A binder at this site on a site-specific DNA-methyltransferase has to handle two kinds of chemistry at once: a helix bearing aromatic and branched hydrophobic side chains, and a polar patch rich in lysine, arginine and exposed loop backbone.

Target sequence: MSGGFAAFNTITDIILKYDPGQKKPAAKSKAKKASADASTYEPISSVWEGQDGELLEVMLKFYATIPPEPILDSTYNGGRFWKGSTRDVVSMDIDPQYKPMIVGDNRKMKGVQSARFGVVVYDPPHVGPQGRDKSRKRFDVDFGATMECGGNQDWNLSYLYPPFLKQAKRVLKPNGLLLAKITDMVNNHKSKWPHCDFMRMAEEAGFTVCDLIVKVRKGPMVSTKWKKAHHARKRHCFWIVCRNGDACEG

Starting minibinder, 87 residues: MSDEERKKEFERLGKELEKAFAEAADFVLAGKDASSEEAKEKVRKLRELSDKVNEVAVDSPELEKAFDKPSQAAAQLIYIVERLAAQ

The two are predicted to dock like this:
């Protein structure tokens, strides 16, 4: 690109003049929280014991600093997060069987509008590289994952998270939220840390990672008396809260 | 679409987007009415062209990287116009 994008460099001057964040407000900067409404503040716990949809509503109310709607659910999977919700949600899924509004790859987001959404929600497959190959094809299809590293190679998070994060940043408004459900995993009897990788990659993409919320499942502990487990039994997943901006307070 | 056709279309749409961005930026810097029909049309054009460039770029790692900063700038300008219109 032989300099065909030089005009875009003026965005810095425009931001400084009209949207300096909270640092250089216009004349009407009367956002004094201390005098207005201490009784409406409800702190959020870093541990959640409930359904994802309920937690999503709590996160929207606590973290949003701009109107959260419309919301893009980039991994719709039939809309289980929104059951009973009145939120304005645009749905995307790579698998047409879930009948999303947009059938597409959230790493490309064709047909998804730039700077439109207050929130993006992301719940990708929770499995990483497998030691066995015999179930990989079916698993990738069922969860909408696409392995860019070829059929016999391990799943490479660099093909999954960075392209998604770039598109999420494009379609989010400045100061919007990315809410991602990511968990740790065990693969080939070794722990894997995709939640750490996601948080690092989100910062590299220009998000501010604000919180990690541990969602705890209730359920029976399964005991296999014939095998000795070498890792803690996983009864949790993570919700990672990212701001599309330089600060968590927006 | 061949790689050469993709690069040619990216450059064509990119020039259109750059012109639309410059026009909207000048509009904003001149202090013109962000709630006007003219402002709404500039926002619509920015979104439309950003979406078209994205659809061409996402199939090429090289073009996707070249679109990174322009896409963020367009999104930021759209946000600024819409925020000013809400005041």
């Amino acid at each position: 690109m032989s300099g065909g994008f030089a005009a875009f460099n003026t965005i810095t001057d425009i931001i400084l003049k009209y949207d300096p964040g909270q640092k250089k407000p216009a004349a009407k900067s009367k956002a004094k929280k201390a005098s207005a409404d201490a009784s409406t503040y409800e702190p959020i716990s870093s541990v959640w014991e409930g359904q994802d949809g309920e937690l999503l509503e709590v996160m929207l109310k606590f973290y949003a600093t701009i109107p959260p709607e419309p919301i893009l659910d980039s991994t719709y999977n039939g809309g289980r997060f929104w059951k009973g919700s009145t939120r304005d949600v645009v749905s995307m899924d790579i698998d047409p069987q879930y009948k999303p509004m947009i059938v597409g790859d959230n790493r490309k987001m064709k047909g998804v509008q730039s700077a439109r959404f207050g929130v993006v929600v992301y719940d990708p497959p929770h499995v990483g590289p497998q030691g066995r190959d015999k179930s990989r094809k079916r698993f990738d299809v069922d969860f909408g994952a696409t392995m860019e590293c070829g059929g016999n190679q391990d799943w490479n998070l660099s093909y999954l998270y960075p392209p998604f994060l770039k598109q999420a940043k494009r379609v989010l408004k400045p100061n919007g939220l990315l809410l991602a459900k990511i968990t740790d995993m065990v693969n080939n009897h070794k722990s894997k840390w995709p939640h750490c990788d996601f948080m690092r990659m989100a910062e590299e993409a220009g998000f501010t990672v604000c919180d990690l919320i541990v969602k705890v499942r209730k359920g029976p502990m399964v005991s296999t008396k014939w095998k000795k487990a070498h890792h803690a039994r996983k009864r949790h997943c993570f919700w990672i809260v990212c701001r599309n901006g330089d600060a968590c307070e927006g | 679409m061949s790689d050469e056709e993709r690069k040619k279309e990216f450059e064509r749409l990119g020039k259109e987007l750059e012109k639309a961005f410059a026009e909207a930026a000048d509009f904003v810097l001149a202090g013109k009415d962000a709630s006007s029909e003219e402002a709404k049309e500039k926002v619509r054009k920015l979104r439309e062209l950003s979406d078209k460039v994205n659809e061409v770029a996402v199939d090429s790692p090289e073009l996707e990287k070249a679109f990174d900063k322009p896409s963020q700038a367009a999104a930021q300008l759209i946000y600024i116009v819409e925020r000013l219109a809400a005041q």

Every structure and change in binding described here was predicted by computation, and none was measured.

In the starting model, the binder's first and third helices covered the target's Phe8, Ile11, Ile14 and Tyr18. Its second helix and the following loop faced the target's Lys108 to Ala115 loop and Arg170.

E55D was predicted to improve binding and became the best design so far. In the binder's second helix, Asp55 lay against target Lys110 and hydrogen-bonded to the backbone of target Gly111, just as the glutamate had. The shorter acid may have done the same job with less flexibility to give up.

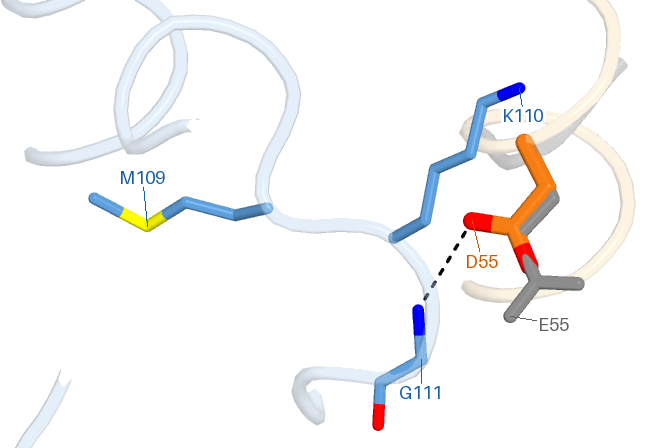
E55D beside target Met109, Lys110 and Gly111, with the old side chain gray, the new one orange and target residues blue. In every panel, a dashed line is a polar contact in that particular model; a bond that most other predictions lack is treated as absent in the text.

With E18W/Y79K, computed binding fell sharply, and the variant could not be placed reliably. Binder Glu18, in the first helix, had hydrogen-bonded to the backbone of target Ala6 and Ala7, while Tyr79, in the third, had rested on target Lys173 and Pro174. Tryptophan cannot accept hydrogen bonds as a carboxylate does, and lysine might repel Lys173, so either mutation could have been responsible.

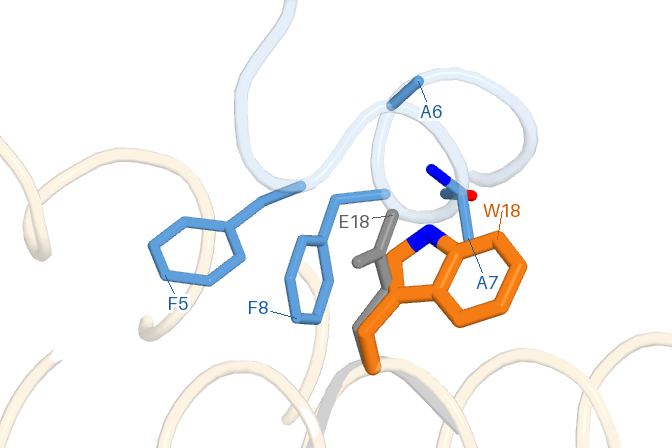
E18W laid onto the earlier design's pose, near target Phe5, Ala6, Ala7 and Phe8.

D59W/L84W was disfavored by the calculation. The binder's loop residue Asp59 traded salt bridges with target Lys108 and Lys110 for simple packing against Lys108, plausibly a poor exchange on a basic surface. In the third helix, Trp84 touched target Tyr18 as leucine had, but binder Ile80 lost its contact with that ring.

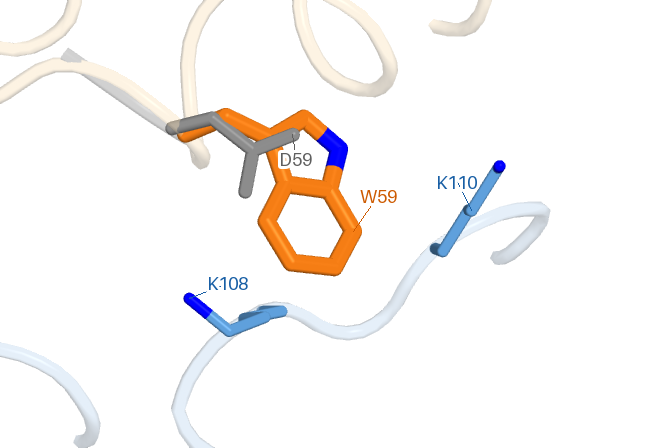
D59W with target Lys108 and Lys110.

V58Y/P70W was expected to be a much weaker binder, and no dependable pose emerged. Binder Val58 had sat against target Lys108 and Lys110, and binder Pro70 against target Phe5 and Phe8. One or both sites may have lacked room for a large aromatic ring.

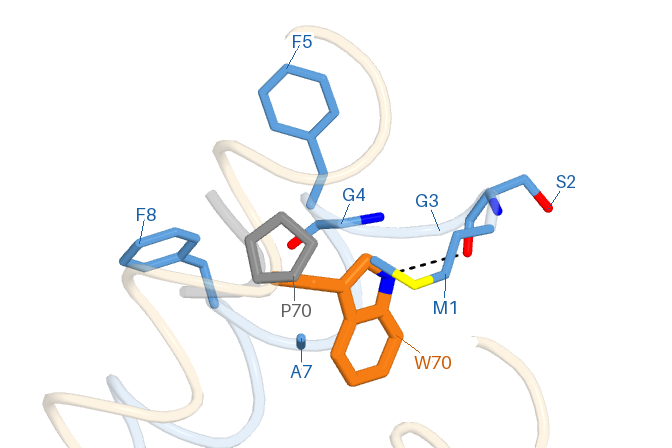
P70W among the target's N-terminal residues, including Phe5 and Phe8.

Computed binding went down with S60N. Neither side chain at this binder loop position touched the target steadily, but neighboring Val58 and Asp59 both lost their hold on target Lys110, suggesting an indirect effect through loop shape.

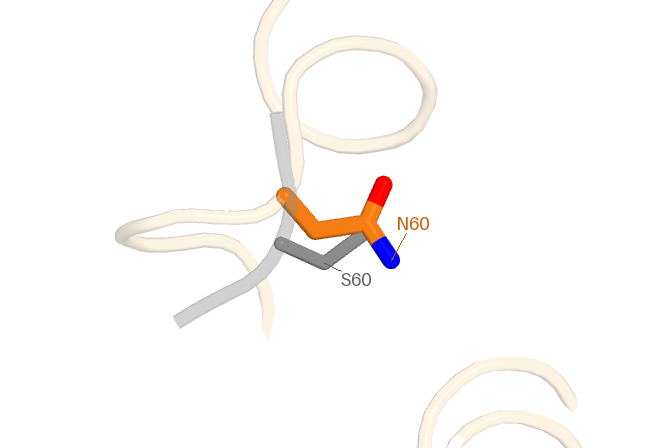
S60N, with no target residue close enough to draw.

The calculation favored Y79D, which was carried forward alongside E55D. The binder gave up tyrosine's packing on target Lys173 and Pro174, and Asp79 found no steady partner. Binder Asp51 gained contact with target Ser114, while binder Arg47 and Ser50 lost hydrogen bonds to that loop. These contacts do not explain the gain, though longer-range attraction to Lys173 is possible.

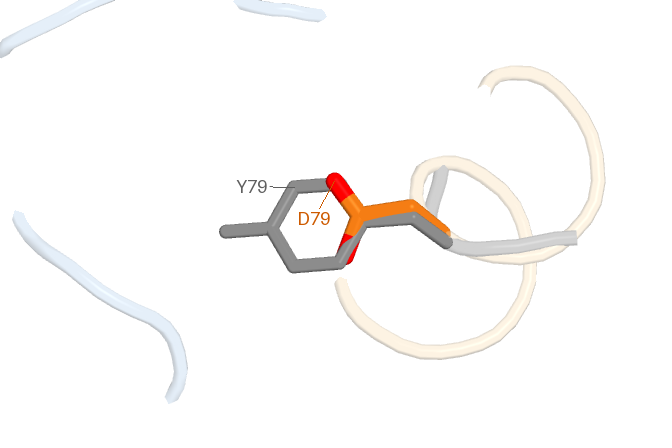
Y79D with the old binder laid onto the new pose and no target residue near enough to draw.

D51N/N54M was predicted to impair binding severely. In the binder's second helix, Asp51 had hydrogen-bonded to the backbone and side chain of target Ser114 and paired with target Arg170. Asn51 bonded to the backbone of target Val112 instead. Binder Met54 lay against target Gln167 and Arg170 but lacked asparagine's hydrogen bond to Gln167. Either set of lost polar contacts could have mattered.

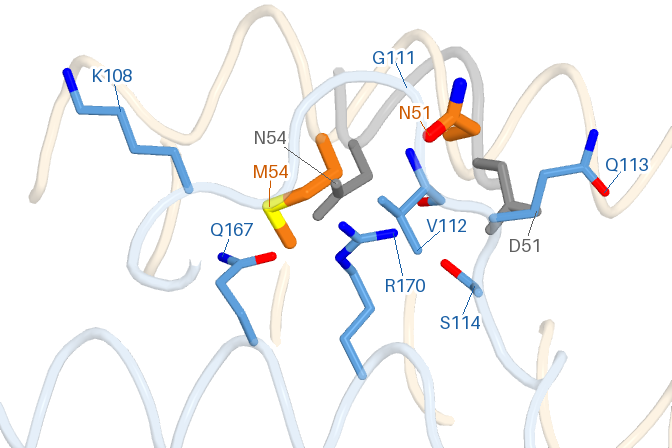
D51N/N54M with target Val112, Ser114, Gln167 and Arg170.

D51P/N54R sent computed binding far down and left no trustworthy pose. It replaced the same binder partners of target Ser114, Gln167 and Arg170. Proline may also have distorted the helix, and arginine would have brought positive charge to an already basic patch.

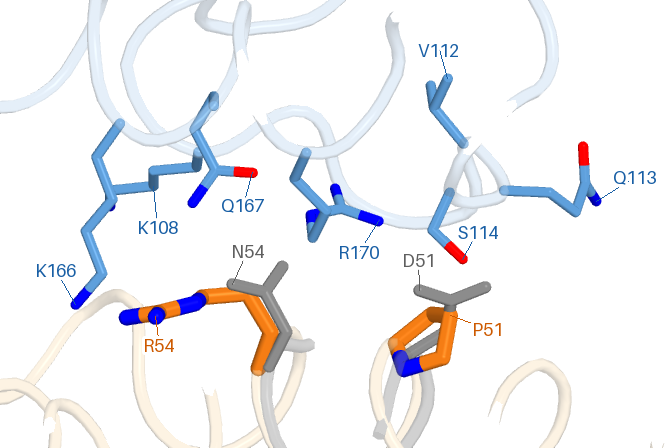
D51P/N54R laid onto the earlier design's pose, near target Lys108, Ser114, Gln167 and Arg170.

D59H/S71W was strongly disfavored, with no reliable placement on the target. Largely neutral histidine would be a poor substitute in binder Asp59's salt bridges to target Lys108 and Lys110. Ser71, in the binder's third helix, had only grazed target Lys166, and tryptophan may have crowded that spot.

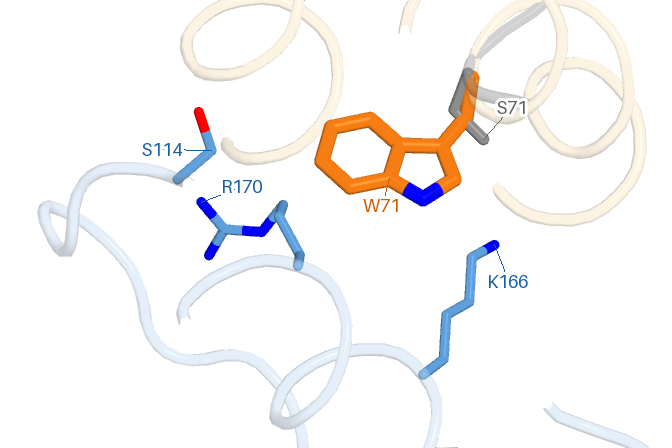
S71W laid onto the earlier design's pose, near target Ser114, Lys166 and Arg170.

G14W/N54L was expected to be a weaker binder. In the first helix, Trp14 reached target Met1, Gly4 and Phe8, where glycine had hardly touched the target, but binder Glu18 lost its hydrogen bond to the backbone of target Ala6. Binder Leu54 stayed against target Arg170 without the bond to Gln167. The added packing apparently did not make up for what was lost.

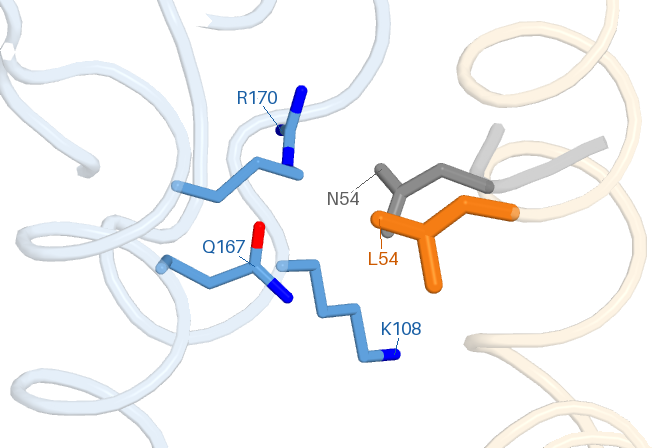
N54L with target Lys108, Gln167 and Arg170.

Computed binding went up with E64M/A66K, and both third-helix mutations joined the best design so far. Binder Met64 settled against target Lys166, which glutamate had only brushed, while binder Lys66 made no steady contact in place of alanine's faint ones with target Ser2 and Phe5. Binder Arg47 and Ser50 also regained their hydrogen bonds to the target loop. Methionine may suit lysine's hydrocarbon stem, but neither mutation was tested alone.

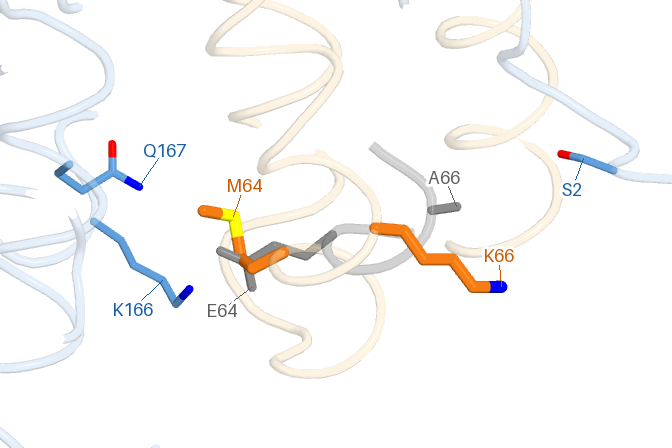
E64M/A66K with target Ser2, Lys166 and Gln167.

M64E/D79Y, which restored two starting residues, was predicted to impair binding greatly. Binder Glu64 still touched target Lys166, and Tyr79 covered target Lys173 and Pro174, whereas Asp79 had by then touched only Pro174. The contacts offer little explanation, but the result agreed with the earlier variants at these positions.

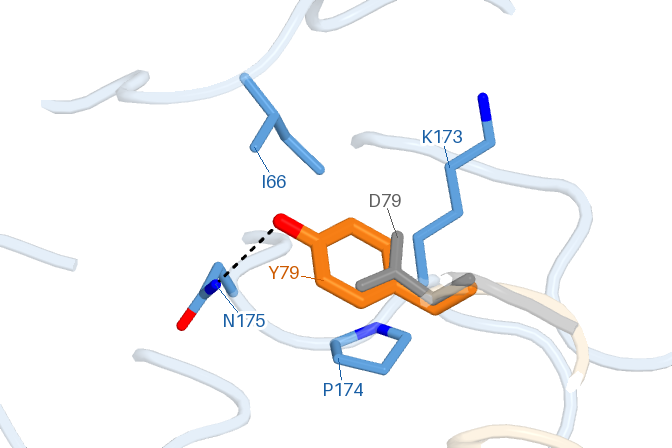
D79Y near target Lys173, Pro174 and Asn175.

The calculation heavily disfavored Q76M/L77W. In the binder's third helix, position 76 moved from target Ile11 and Ile15 to Ile15 and Leu16, and position 77 from target Ile14 to Ile15. The whole binder shifted, and its Phe21, Leu29 and Met64 each lost a contact. The added bulk may have pushed it out of register with the hydrophobic helix.

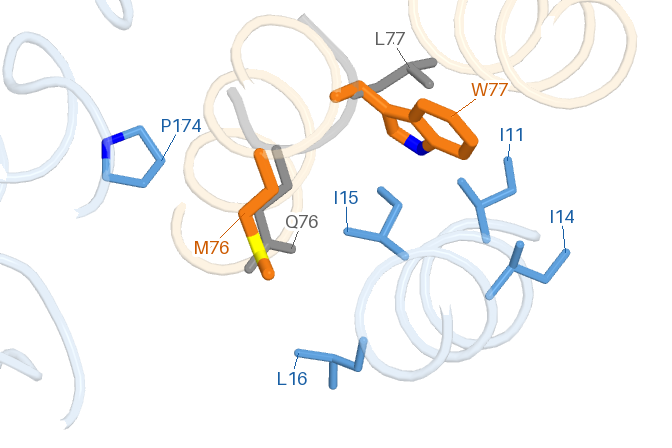
Q76M/L77W with target Ile11, Ile14, Ile15 and Leu16.

K15S/D51T was expected to be a stronger binder, and both mutations were kept. Binder position 15, in the first helix, only skimmed target Phe5 before and after. Binder Thr51 lost the salt bridge to target Arg170 and the bond to the side chain of target Ser114, yet kept the Ser114 backbone bond and nestled against Gly111 and Gln113. Binder Asp55 also recovered a lapsed hydrogen bond to target Gly111. Fit against this loop may matter more than charge at position 51, although Ser15 could have contributed.

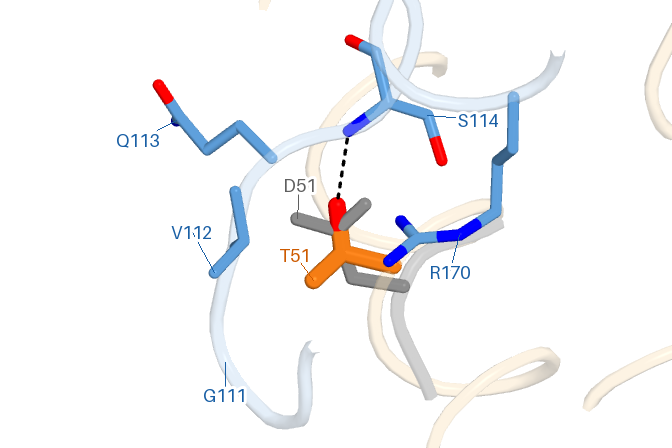
D51T with target Gly111, Gln113, Ser114 and Arg170.

R47D/D55Q brought a large drop in computed binding, and its pose was uncertain. In the binder's second helix, Arg47 had hydrogen-bonded to the backbone of target Ser114 and Ala115, a donor role that a short aspartate cannot fill. Binder Gln55 also removed a negative charge beside target Lys110. Either change might have outweighed any relief of the repulsion between Arg47 and target Lys173.

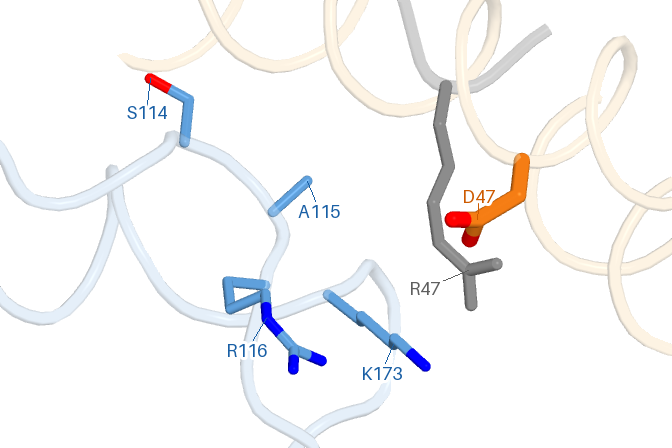
R47D with target Ser114, Ala115, Arg116 and Lys173.

L29A/Q76L left computed binding essentially unchanged and was not carried forward. Binder Ala29, in the first helix, no longer reached target Ile14, while binder Leu76 kept target Ile15 and exchanged Ile11 for Pro174. Binder Glu18 also lost its hydrogen bonds to the target backbone, so these contacts were apparently either dispensable or compensated.

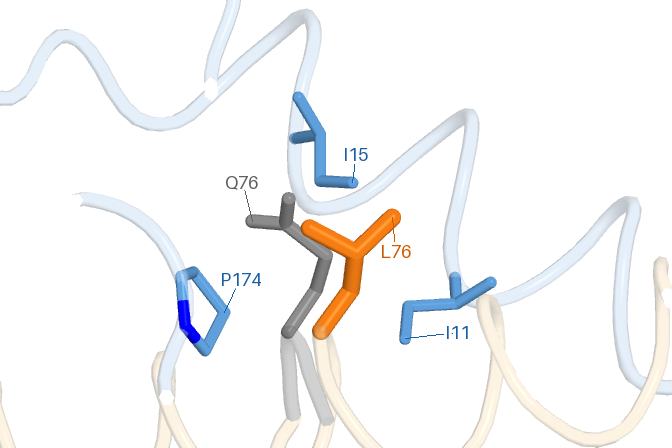
Q76L with target Ile11, Ile15 and Pro174.

The best design overall carried K15S/D51T/E55D/E64M/A66K/Y79D. It was predicted to bind far better than the start, with a confidently modelled interface.

Final sequence: MSDEERKKEFERLGSELEKAFAEAADFVLAGKDASSEEAKEKVRKLRELSTKVNDVAVDSPELMKKFDKPSQAAAQLIDIVERLAAQ

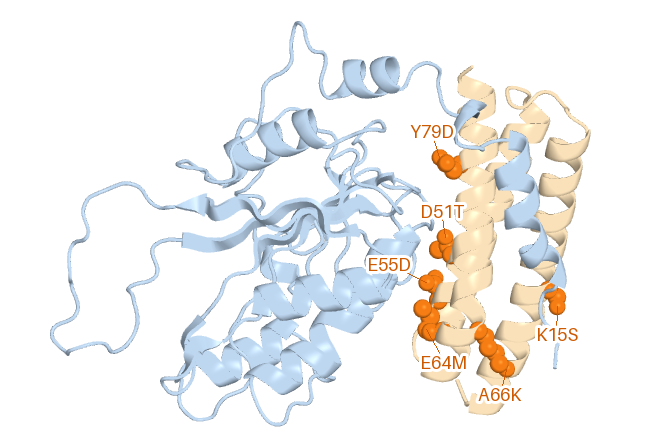
The final complex, with the target pale blue, the binder pale orange and side chains that differ from the start as orange spheres.

For this target, the predictions favor a binder that covers the hydrophobic helix without extra bulk. Binder Leu17, Phe21, Val28, Pro70, Ala73 and Ile80 supplied that surface against target Phe8, Ile11, Ile14, Ile15 and Tyr18. At the polar patch, the predictions favor a long donor at binder position 47, a small residue such as threonine at 51 that bonds to the backbone of target Ser114, and asparagine at 54 for target Gln167. They also favor short acids at binder positions 55 and 59 by the target's loop lysines, aspartate over tyrosine at 79, and methionine at 64 against target Lys166, introduced together with binder Lys66.

The changes to avoid are adding large aromatics, removing the acids that face the lysines, replacing binder Asn54 and disturbing the binder loop at Ser60. Every variant that introduced tryptophan lowered computed binding, but each carried a second mutation, so that warning, like most of these, rests on pairs of mutations.